Reading a nanobody interface with an anti-sigma factor antagonist

The target was an anti-sigma factor antagonist from Bacillota, a type of protein that helps regulate bacterial transcription. Its sequence, which may cover just one domain, was: MEIRVRQQKGMAILEVEGELDFSNVDQLQQEIQRRPEGVVEIDLQGLRFIDSSGAGMLLNQARHFFSKGRTLKIVNIPDLIREDLEVIGFFQVMEALKANPNA

The binder was a 122-residue nanobody that began as: EVQLLESGGGEVQPGGSLRLSCAASGFTLRSYTTSWYRQAPGKQREWVSVISRTGRTRYAESVKGRFTISRDNAKNTLYLQMSSLRAEDTAVYYCTSKRSFLFGPLPIGAYWGQGTLVTVKP

Predicted starting complex, target first:
């Protein structure tokens, strides 16, 4: 897994390429936690695989961001990744966290 | 026992075609995300293509338009159809499978085959 960080005014973009799984999820989590910006985007354009560790980490980080008035966005999700995330209700959970991050 | 066995490699002229096969035993390919990788002499292993459980495909830019990944669920076999082959496609080709969270705990590591050699003559 490769992570490239780009900054725009008030926002960071973390571009993820390869596979996000239990063996490397901590690497991305640490990069997200290092960001001070109010808005962080996780760009999944280059992602080829995600497992439950990857998905769970993204939801947990989004909960933390929303609870502090910050925003974590997941963008450019490839169809092969989106289909897996839809089956587990990832997007419904994300919307619920945005509405009530302390639940 | 889980095994992936690649076959179909060989020597070919530039512009030629080959079809690689990866036969799986001990598990059902359909339940996994399955990929082709390749390693040229003296280089790091690189990703070539992936097919998802639902049949969605992605390709490395270097092979897009020339290679086609497919899966025959009845034969439990993954394929890579290669056309317009070039000298830079010379490599050992490996298939691999990884399990998503949708089908329970992941096995330790990915399943890998032993590889099949493709040589494109200069």

With each chain numbered sequentially, the site spanned target loops carrying E19, D21, F22 and Q45 through D51, along with helical residues including S52, D79, L80, E83, D84, V87 and I88. It mixed acidic side chains with hydrophobic ones, and the nanobody met it with its three binding loops (CDR1, CDR2 and CDR3) and part of its framework.

All structures and binding outcomes here are predictions, with no experiments behind them. Each mutant was built on, and compared with, the best design so far, which I call the working design.

The first mutant, T33Y/S100P, was predicted to bind better than the starting nanobody. In CDR1, T33 had rested against target F49. Tyrosine kept that contact and reached on to target L80 and D84, hydrogen bonding to D84 and the backbone of L80. In CDR3, proline stayed against F49 as serine had, and added a backbone-to-backbone hydrogen bond with target S52. Either mutation could have supplied the gain, and both entered the working design.

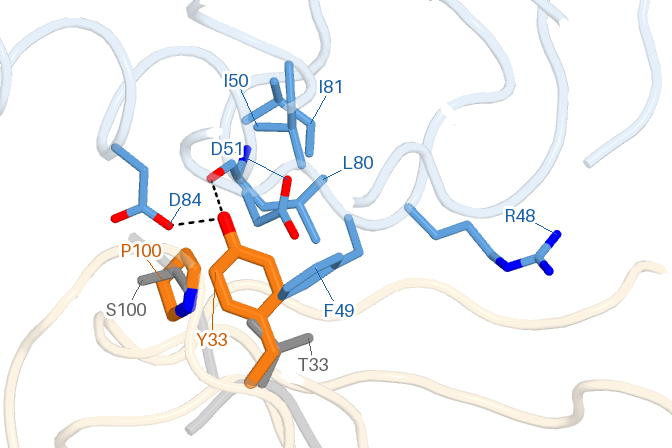
T33Y/S100P near target F49, L80 and D84, with old side chains in gray, new ones in orange and target residues in blue. The close-ups each come from a single predicted structure, whose polar contacts are dashed; the discussion ignores those that don't recur across predictions.

With T54Y, binding was expected to increase. This CDR2 threonine had both leaned on target E83 and hydrogen bonded to it, while tyrosine kept only the packing. Elsewhere, binder V50 settled against target L80, and binder R56 lost its salt bridge to target D79. Better packing may have outweighed the polar losses. Y54 was carried forward.

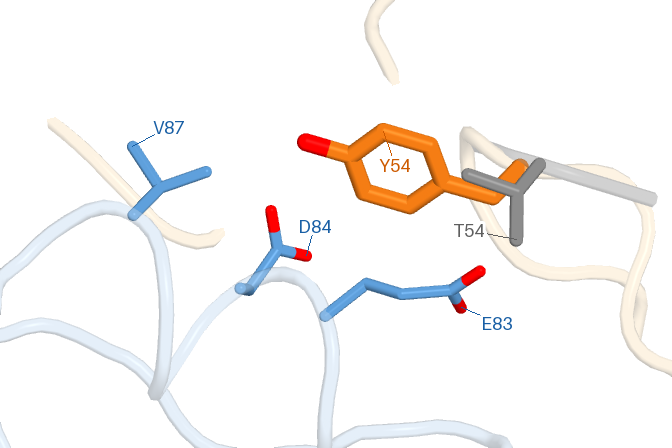
T54Y beside target E83, D84 and V87.

According to the structural model, S52R/R53I greatly decreased binding. In CDR2, binder S52 had sat against target L80, and R53 had formed a salt bridge with target D84. The mutant could not be placed reliably, so its contacts are unknown. Crowding by the new arginine and loss of the charge pair are both plausible causes. Neither mutation was kept.

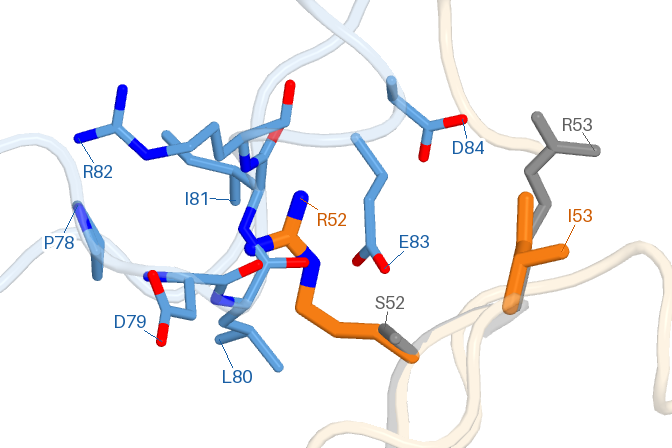
S52R/R53I laid onto the working design's pose, near target L80, E83 and D84.

Relative to the working design, Y33P made the predicted interaction much weaker. No dependable bound arrangement emerged. Proline has neither the reach to span target F49, L80 and D84 nor a hydroxyl for hydrogen bonding, and it may also have distorted CDR1. The tyrosine stayed.

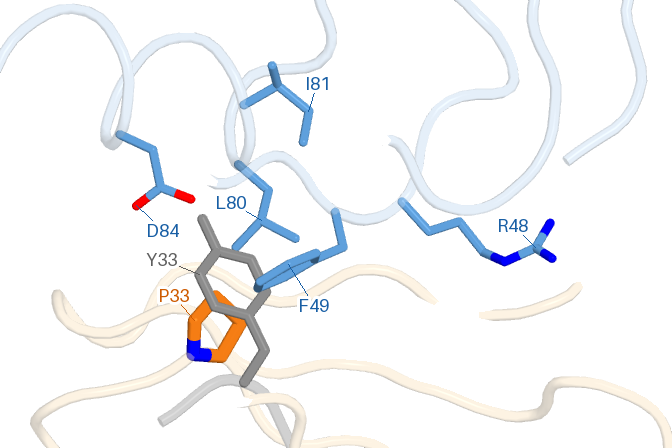
Y33P with target F49, L80, I81 and D84.

In the R99L mutant, the nanobody's modelled hold on the target was essentially unchanged. Arginine at this CDR3 position only grazed target F49 and D51, and so did leucine, although binder F101 picked up a contact with D51. A side chain so lightly involved could apparently lose its charge at little cost. The working design retained R99.

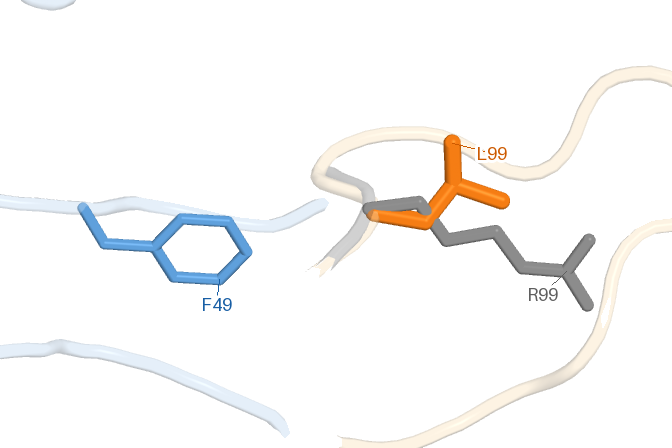
R99L next to target F49.

Introducing Y33S brought a decline in predicted binding. Serine still touched target F49 but gave up the packing and hydrogen bonds at L80 and D84. Binder P100 gained contact with D84, while binder R56 stopped packing against target E83. The mutation was dropped, but as a single change it suggests that tyrosine's reach mattered, and that a hydroxyl on a short side chain could not replace it.

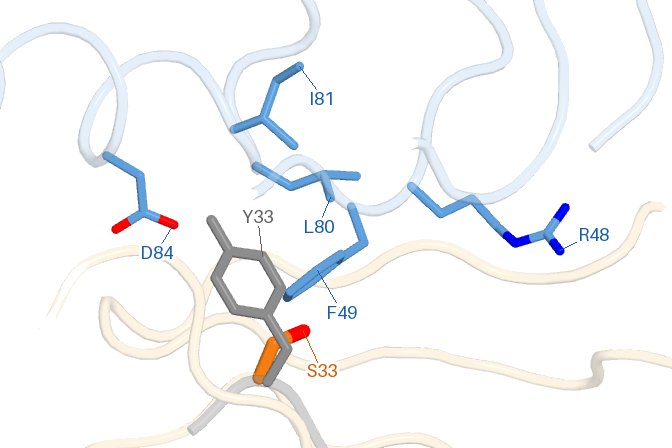
Y33S among target F49, L80 and D84.

For L102Y, the prediction was a large improvement in binding. The CDR3 leucine had made no consistent contact with the target. Tyrosine lay against target F22 and D51 and hydrogen bonded to D51, although binder R56 lost its packing on target E83. An aromatic ring tipped with a hydroxyl seems well suited to a spot where a phenylalanine neighbours an acid. Y102 joined the working design.

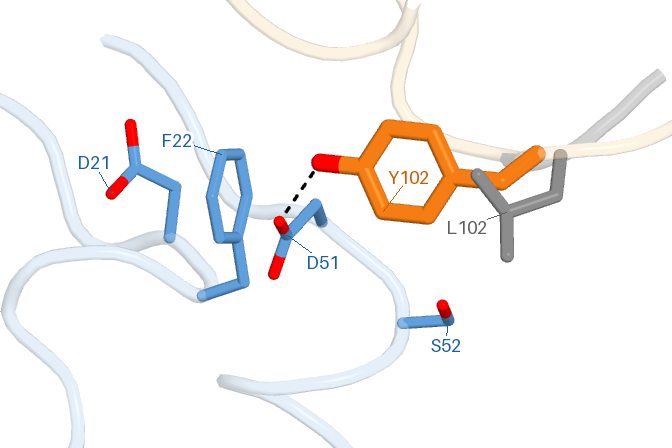
L102Y near target D21, F22, D51 and S52.

Once F101K was made, binding was expected to fall sharply. The CDR3 phenylalanine had covered D84, V87 and I88 on the target helix, whereas lysine merely brushed V87 and I88. A positive charge might look attractive near D84, but no salt bridge appeared, and this patch probably needed a broad nonpolar partner. F101 remained.

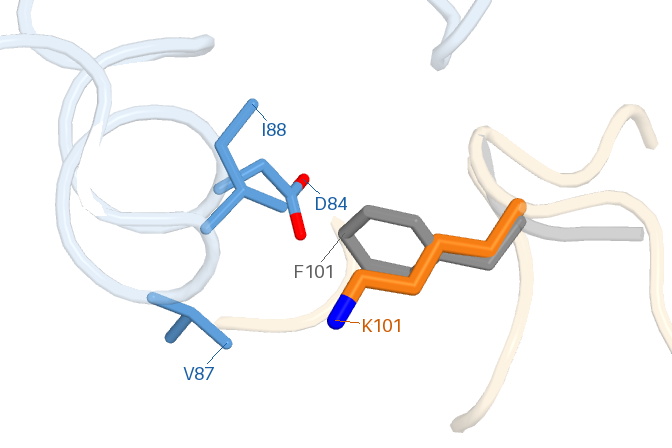
F101K facing target D84, V87 and I88.

In the model, Y33F/R53Y severely reduced binding and left no trustworthy pose. Phenylalanine removed the hydroxyl that binder Y33 had offered to target D84 and the L80 backbone, and tyrosine removed the charge that binder R53 had paired with D84. Depriving that acid of polar partners is a reasonable explanation, though the mutations cannot be judged separately. The pair was discarded.

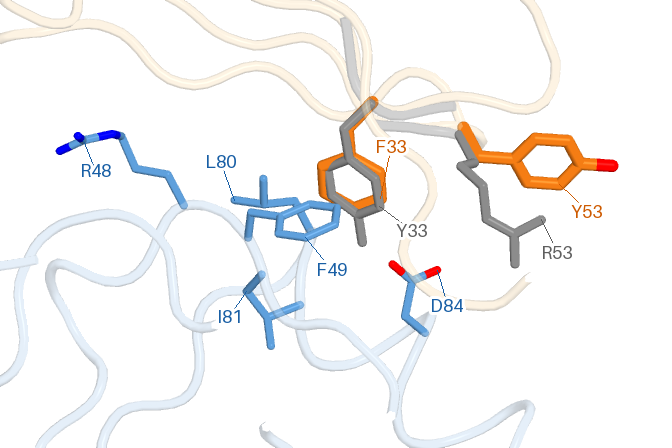
Y33F/R53Y around target F49, L80 and D84.

Compared with the working design, R58W/R99L made the computed interaction far weaker. In CDR2, R58 had hydrogen bonded to the backbone of target Q45 and L47. Tryptophan spread over target G46, L47, R48, P78 and L80 without those bonds, while binder L99 only skimmed target F49. Among other shifts, binder Y102 lost its hydrogen bond to target D51. Since R99L alone had been roughly neutral in an earlier design, R58W was the likelier cause. Neither was adopted.

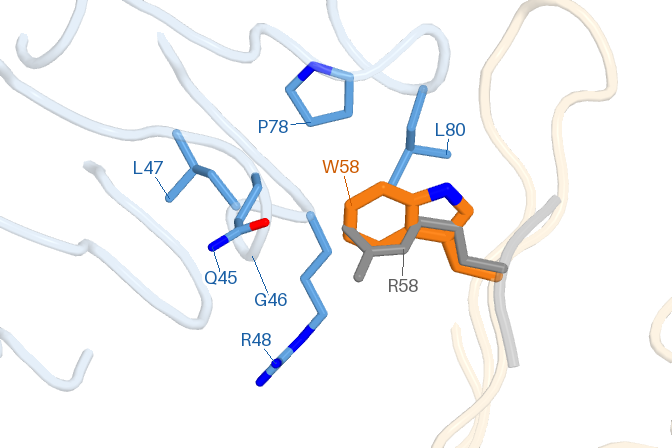
R58W alongside target Q45, L47, R48, P78 and L80.

With S52T in the nanobody, its predicted grip was much weaker. Threonine touched target L80 just as serine had, but binder Y33 lost its packing on L80, and binder Y102 lost its packing and hydrogen bond at target D51. The extra methyl group may have nudged a tightly fitted interface out of alignment. Serine was retained.

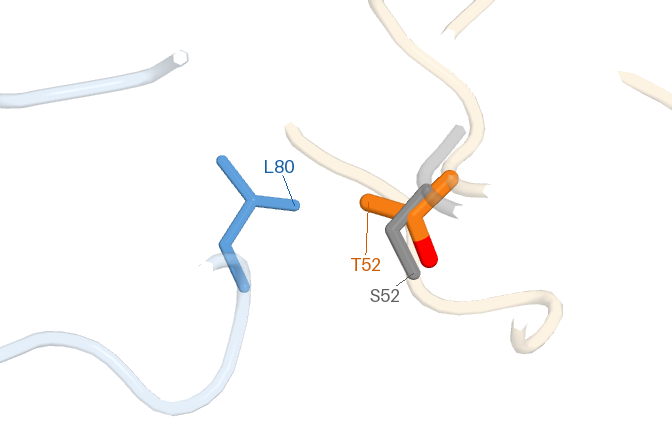
The binder's S52T mutation beside target L80.

Making V50I/G109F gave a steep drop in expected binding. In CDR2, isoleucine kept valine's contact with target L80 and added target R48. In CDR3, G109 had lightly touched target F22, and phenylalanine found no stable partner. Binder F101 traded target V87 for target D51 and S52, while binder Y102 lost its hold on D51. Added bulk at either position may have displaced CDR3, and both mutations were left behind.

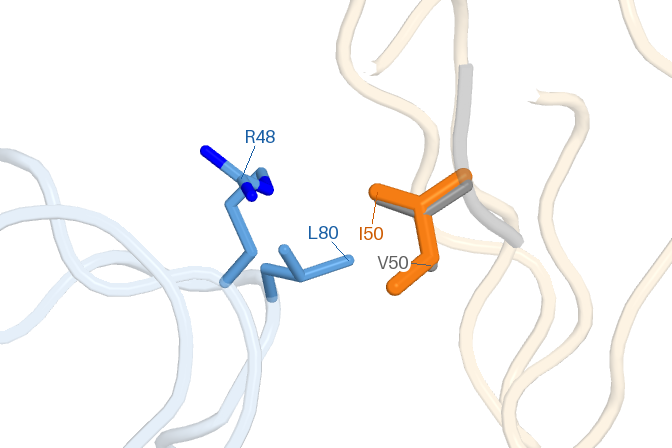
V50I with target R48 and L80.

The computed verdict on S52D/F101R was greatly weakened binding, with no reliable complex to inspect. These mutations put charges where binder S52 had met target L80 and where binder F101 had met target D84, V87 and I88. Either could have been costly against those largely nonpolar surfaces. The working design stood.

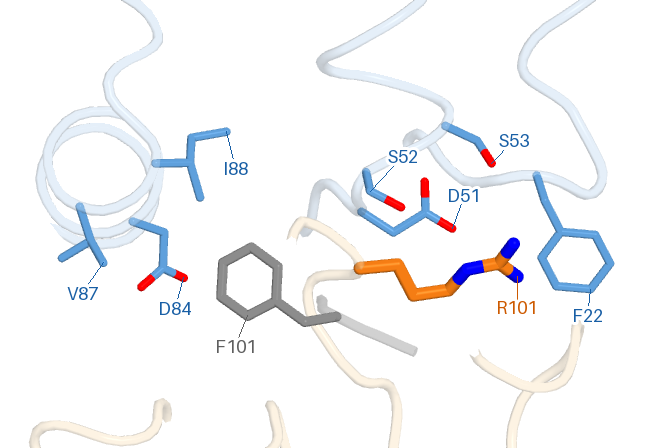
F101R near target D51, D84, V87 and I88.

With Y33W/V50E in place, binding was expected to decrease drastically. The model could not position this mutant with confidence. Tryptophan is bulkier than binder Y33 and lacks its hydroxyl, while glutamate brought a negative charge to where binder V50 had touched target L80, near several target acids. Either might explain the result, and neither was kept.

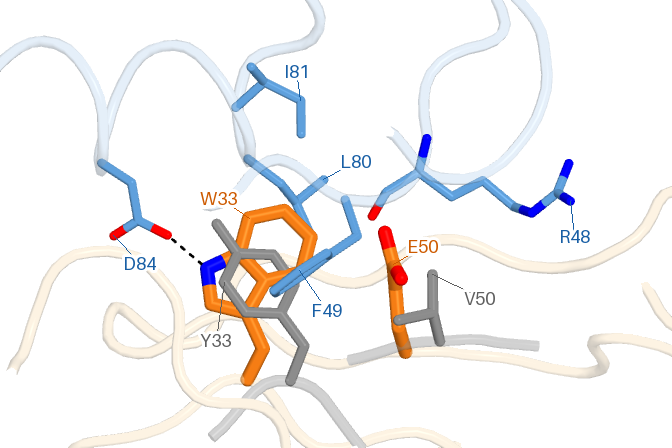
Y33W/V50E beside target R48, F49, L80 and D84.

According to the model, R53N decreased binding. Asparagine still reached target D84, but with a neutral hydrogen bond in place of arginine's salt bridge. Binder K98 gained packing against target D21, which evidently did not compensate. The comparison suggests that a positive charge opposite D84 was useful in itself, and R53 stayed.

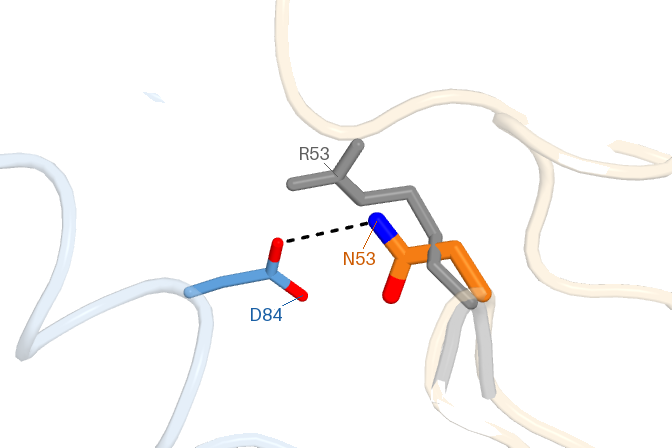
R53N opposite target D84.

Against the working design, K98S/Y102F made the predicted interaction far weaker, and no credible pose was found. In CDR3, K98 had formed salt bridges with target E19 and D21 while lying against F49, and Y102 had hydrogen bonded to target D51. The mutant lacked both the charge and the hydroxyl, so their separate costs are unclear. It was set aside.

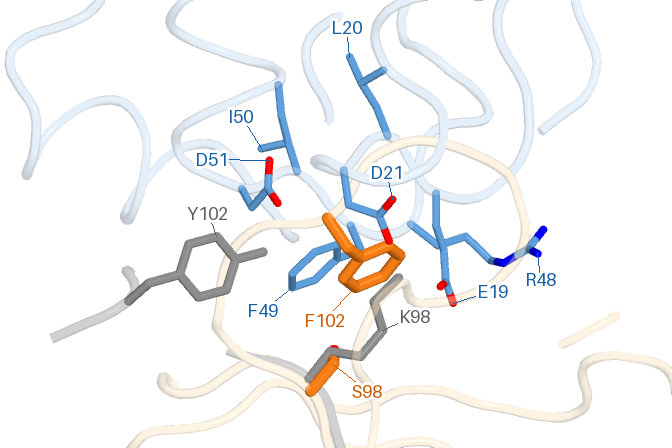
K98S/Y102F laid onto the working design's pose, near target E19, D21, F49 and D51.

In the Y102T mutant, the modelled hold on the target was much weaker. Threonine made no lasting contact where tyrosine had engaged target F22 and D51, and binder F101 slipped off target V87. Together with the earlier leucine, this suggests that neither hydrophobic bulk nor a hydroxyl was enough without the ring's reach. Y102 was retained.

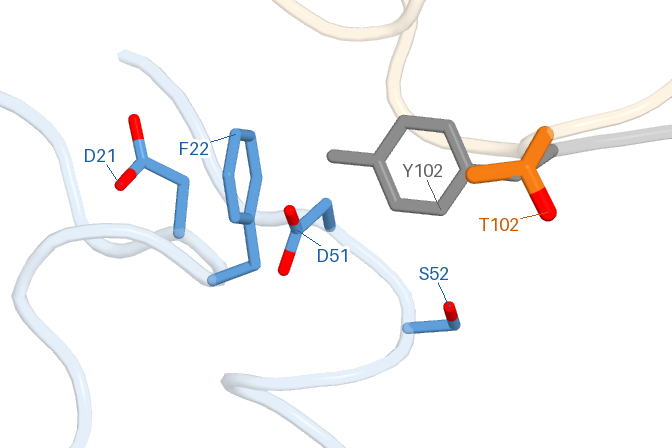
Y102T with target D21, F22, D51 and S52.

Introducing P100L produced a large decline in predicted binding. Proline had rested on target F49 and D84. Leucine left F49, touched target D51, D84, V87 and I88, and added to the hydrogen bonding with target S52, while binder F101 lost contact with D84. These contacts do not readily explain the drop, though proline's rigidity may have helped shape CDR3. P100 stayed.

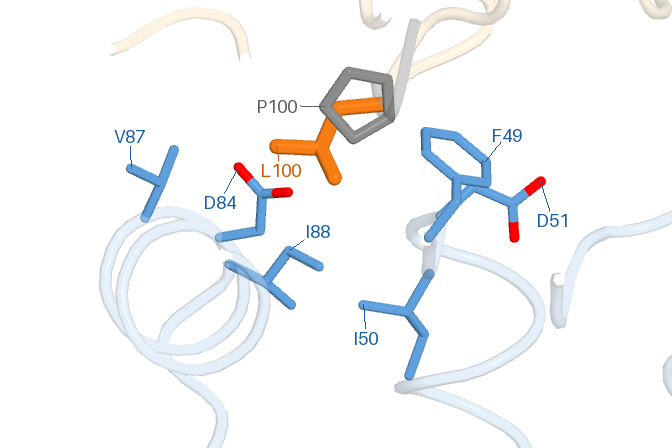
P100L among target F49, D51, D84, V87 and I88.

The best design overall carried T33Y/T54Y/S100P/L102Y. It had a confidently modelled interface and was predicted to bind far better than the starting nanobody. Its sequence was: EVQLLESGGGEVQPGGSLRLSCAASGFTLRSYYTSWYRQAPGKQREWVSVISRYGRTRYAESVKGRFTISRDNAKNTLYLQMSSLRAEDTAVYYCTSKRPFYFGPLPIGAYWGQGTLVTVKP

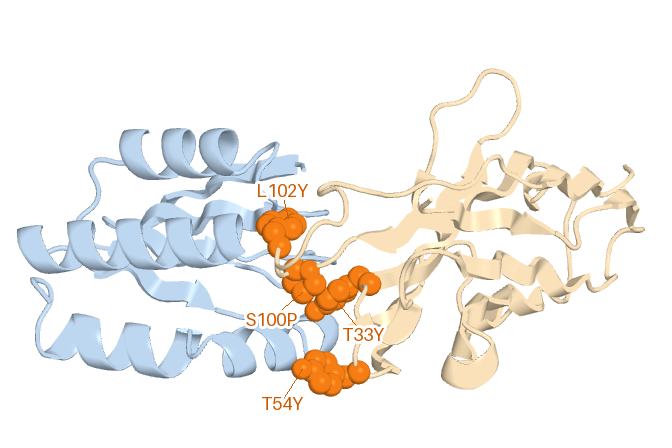
The whole final complex, with the target in pale blue, the binder in pale orange and side chains that differ from the start as orange spheres.

For this target, the predictions favor aromatic side chains on the nonpolar patches and polar partners for the acids beside them. On the binder, that means Y33 spanning target F49, L80, I81 and D84, Y102 linking target F22 and D51, F101 covering target V87 and I88, and Y54 against target E83, with proline at position 100. They also favor positive charge opposite the acids, most directly binder R53 at target D84. Binder K98 at target E19 and D21 fits that pattern, and binder R58 supplies hydrogen bonds to the target backbone, though neither was changed alone. Binder Y37, W47, R56 and I108 also made contacts but were never varied.

The predictions argue against enlarging binder S52, putting a charge at position 101, shortening the tyrosines at 33 and 102, or swapping proline for leucine at 100. They also give no reason to chase extra contact for its own sake, since several mutants with bulkier side chains touched new parts of the target, disturbed existing interactions and were expected to bind far less well.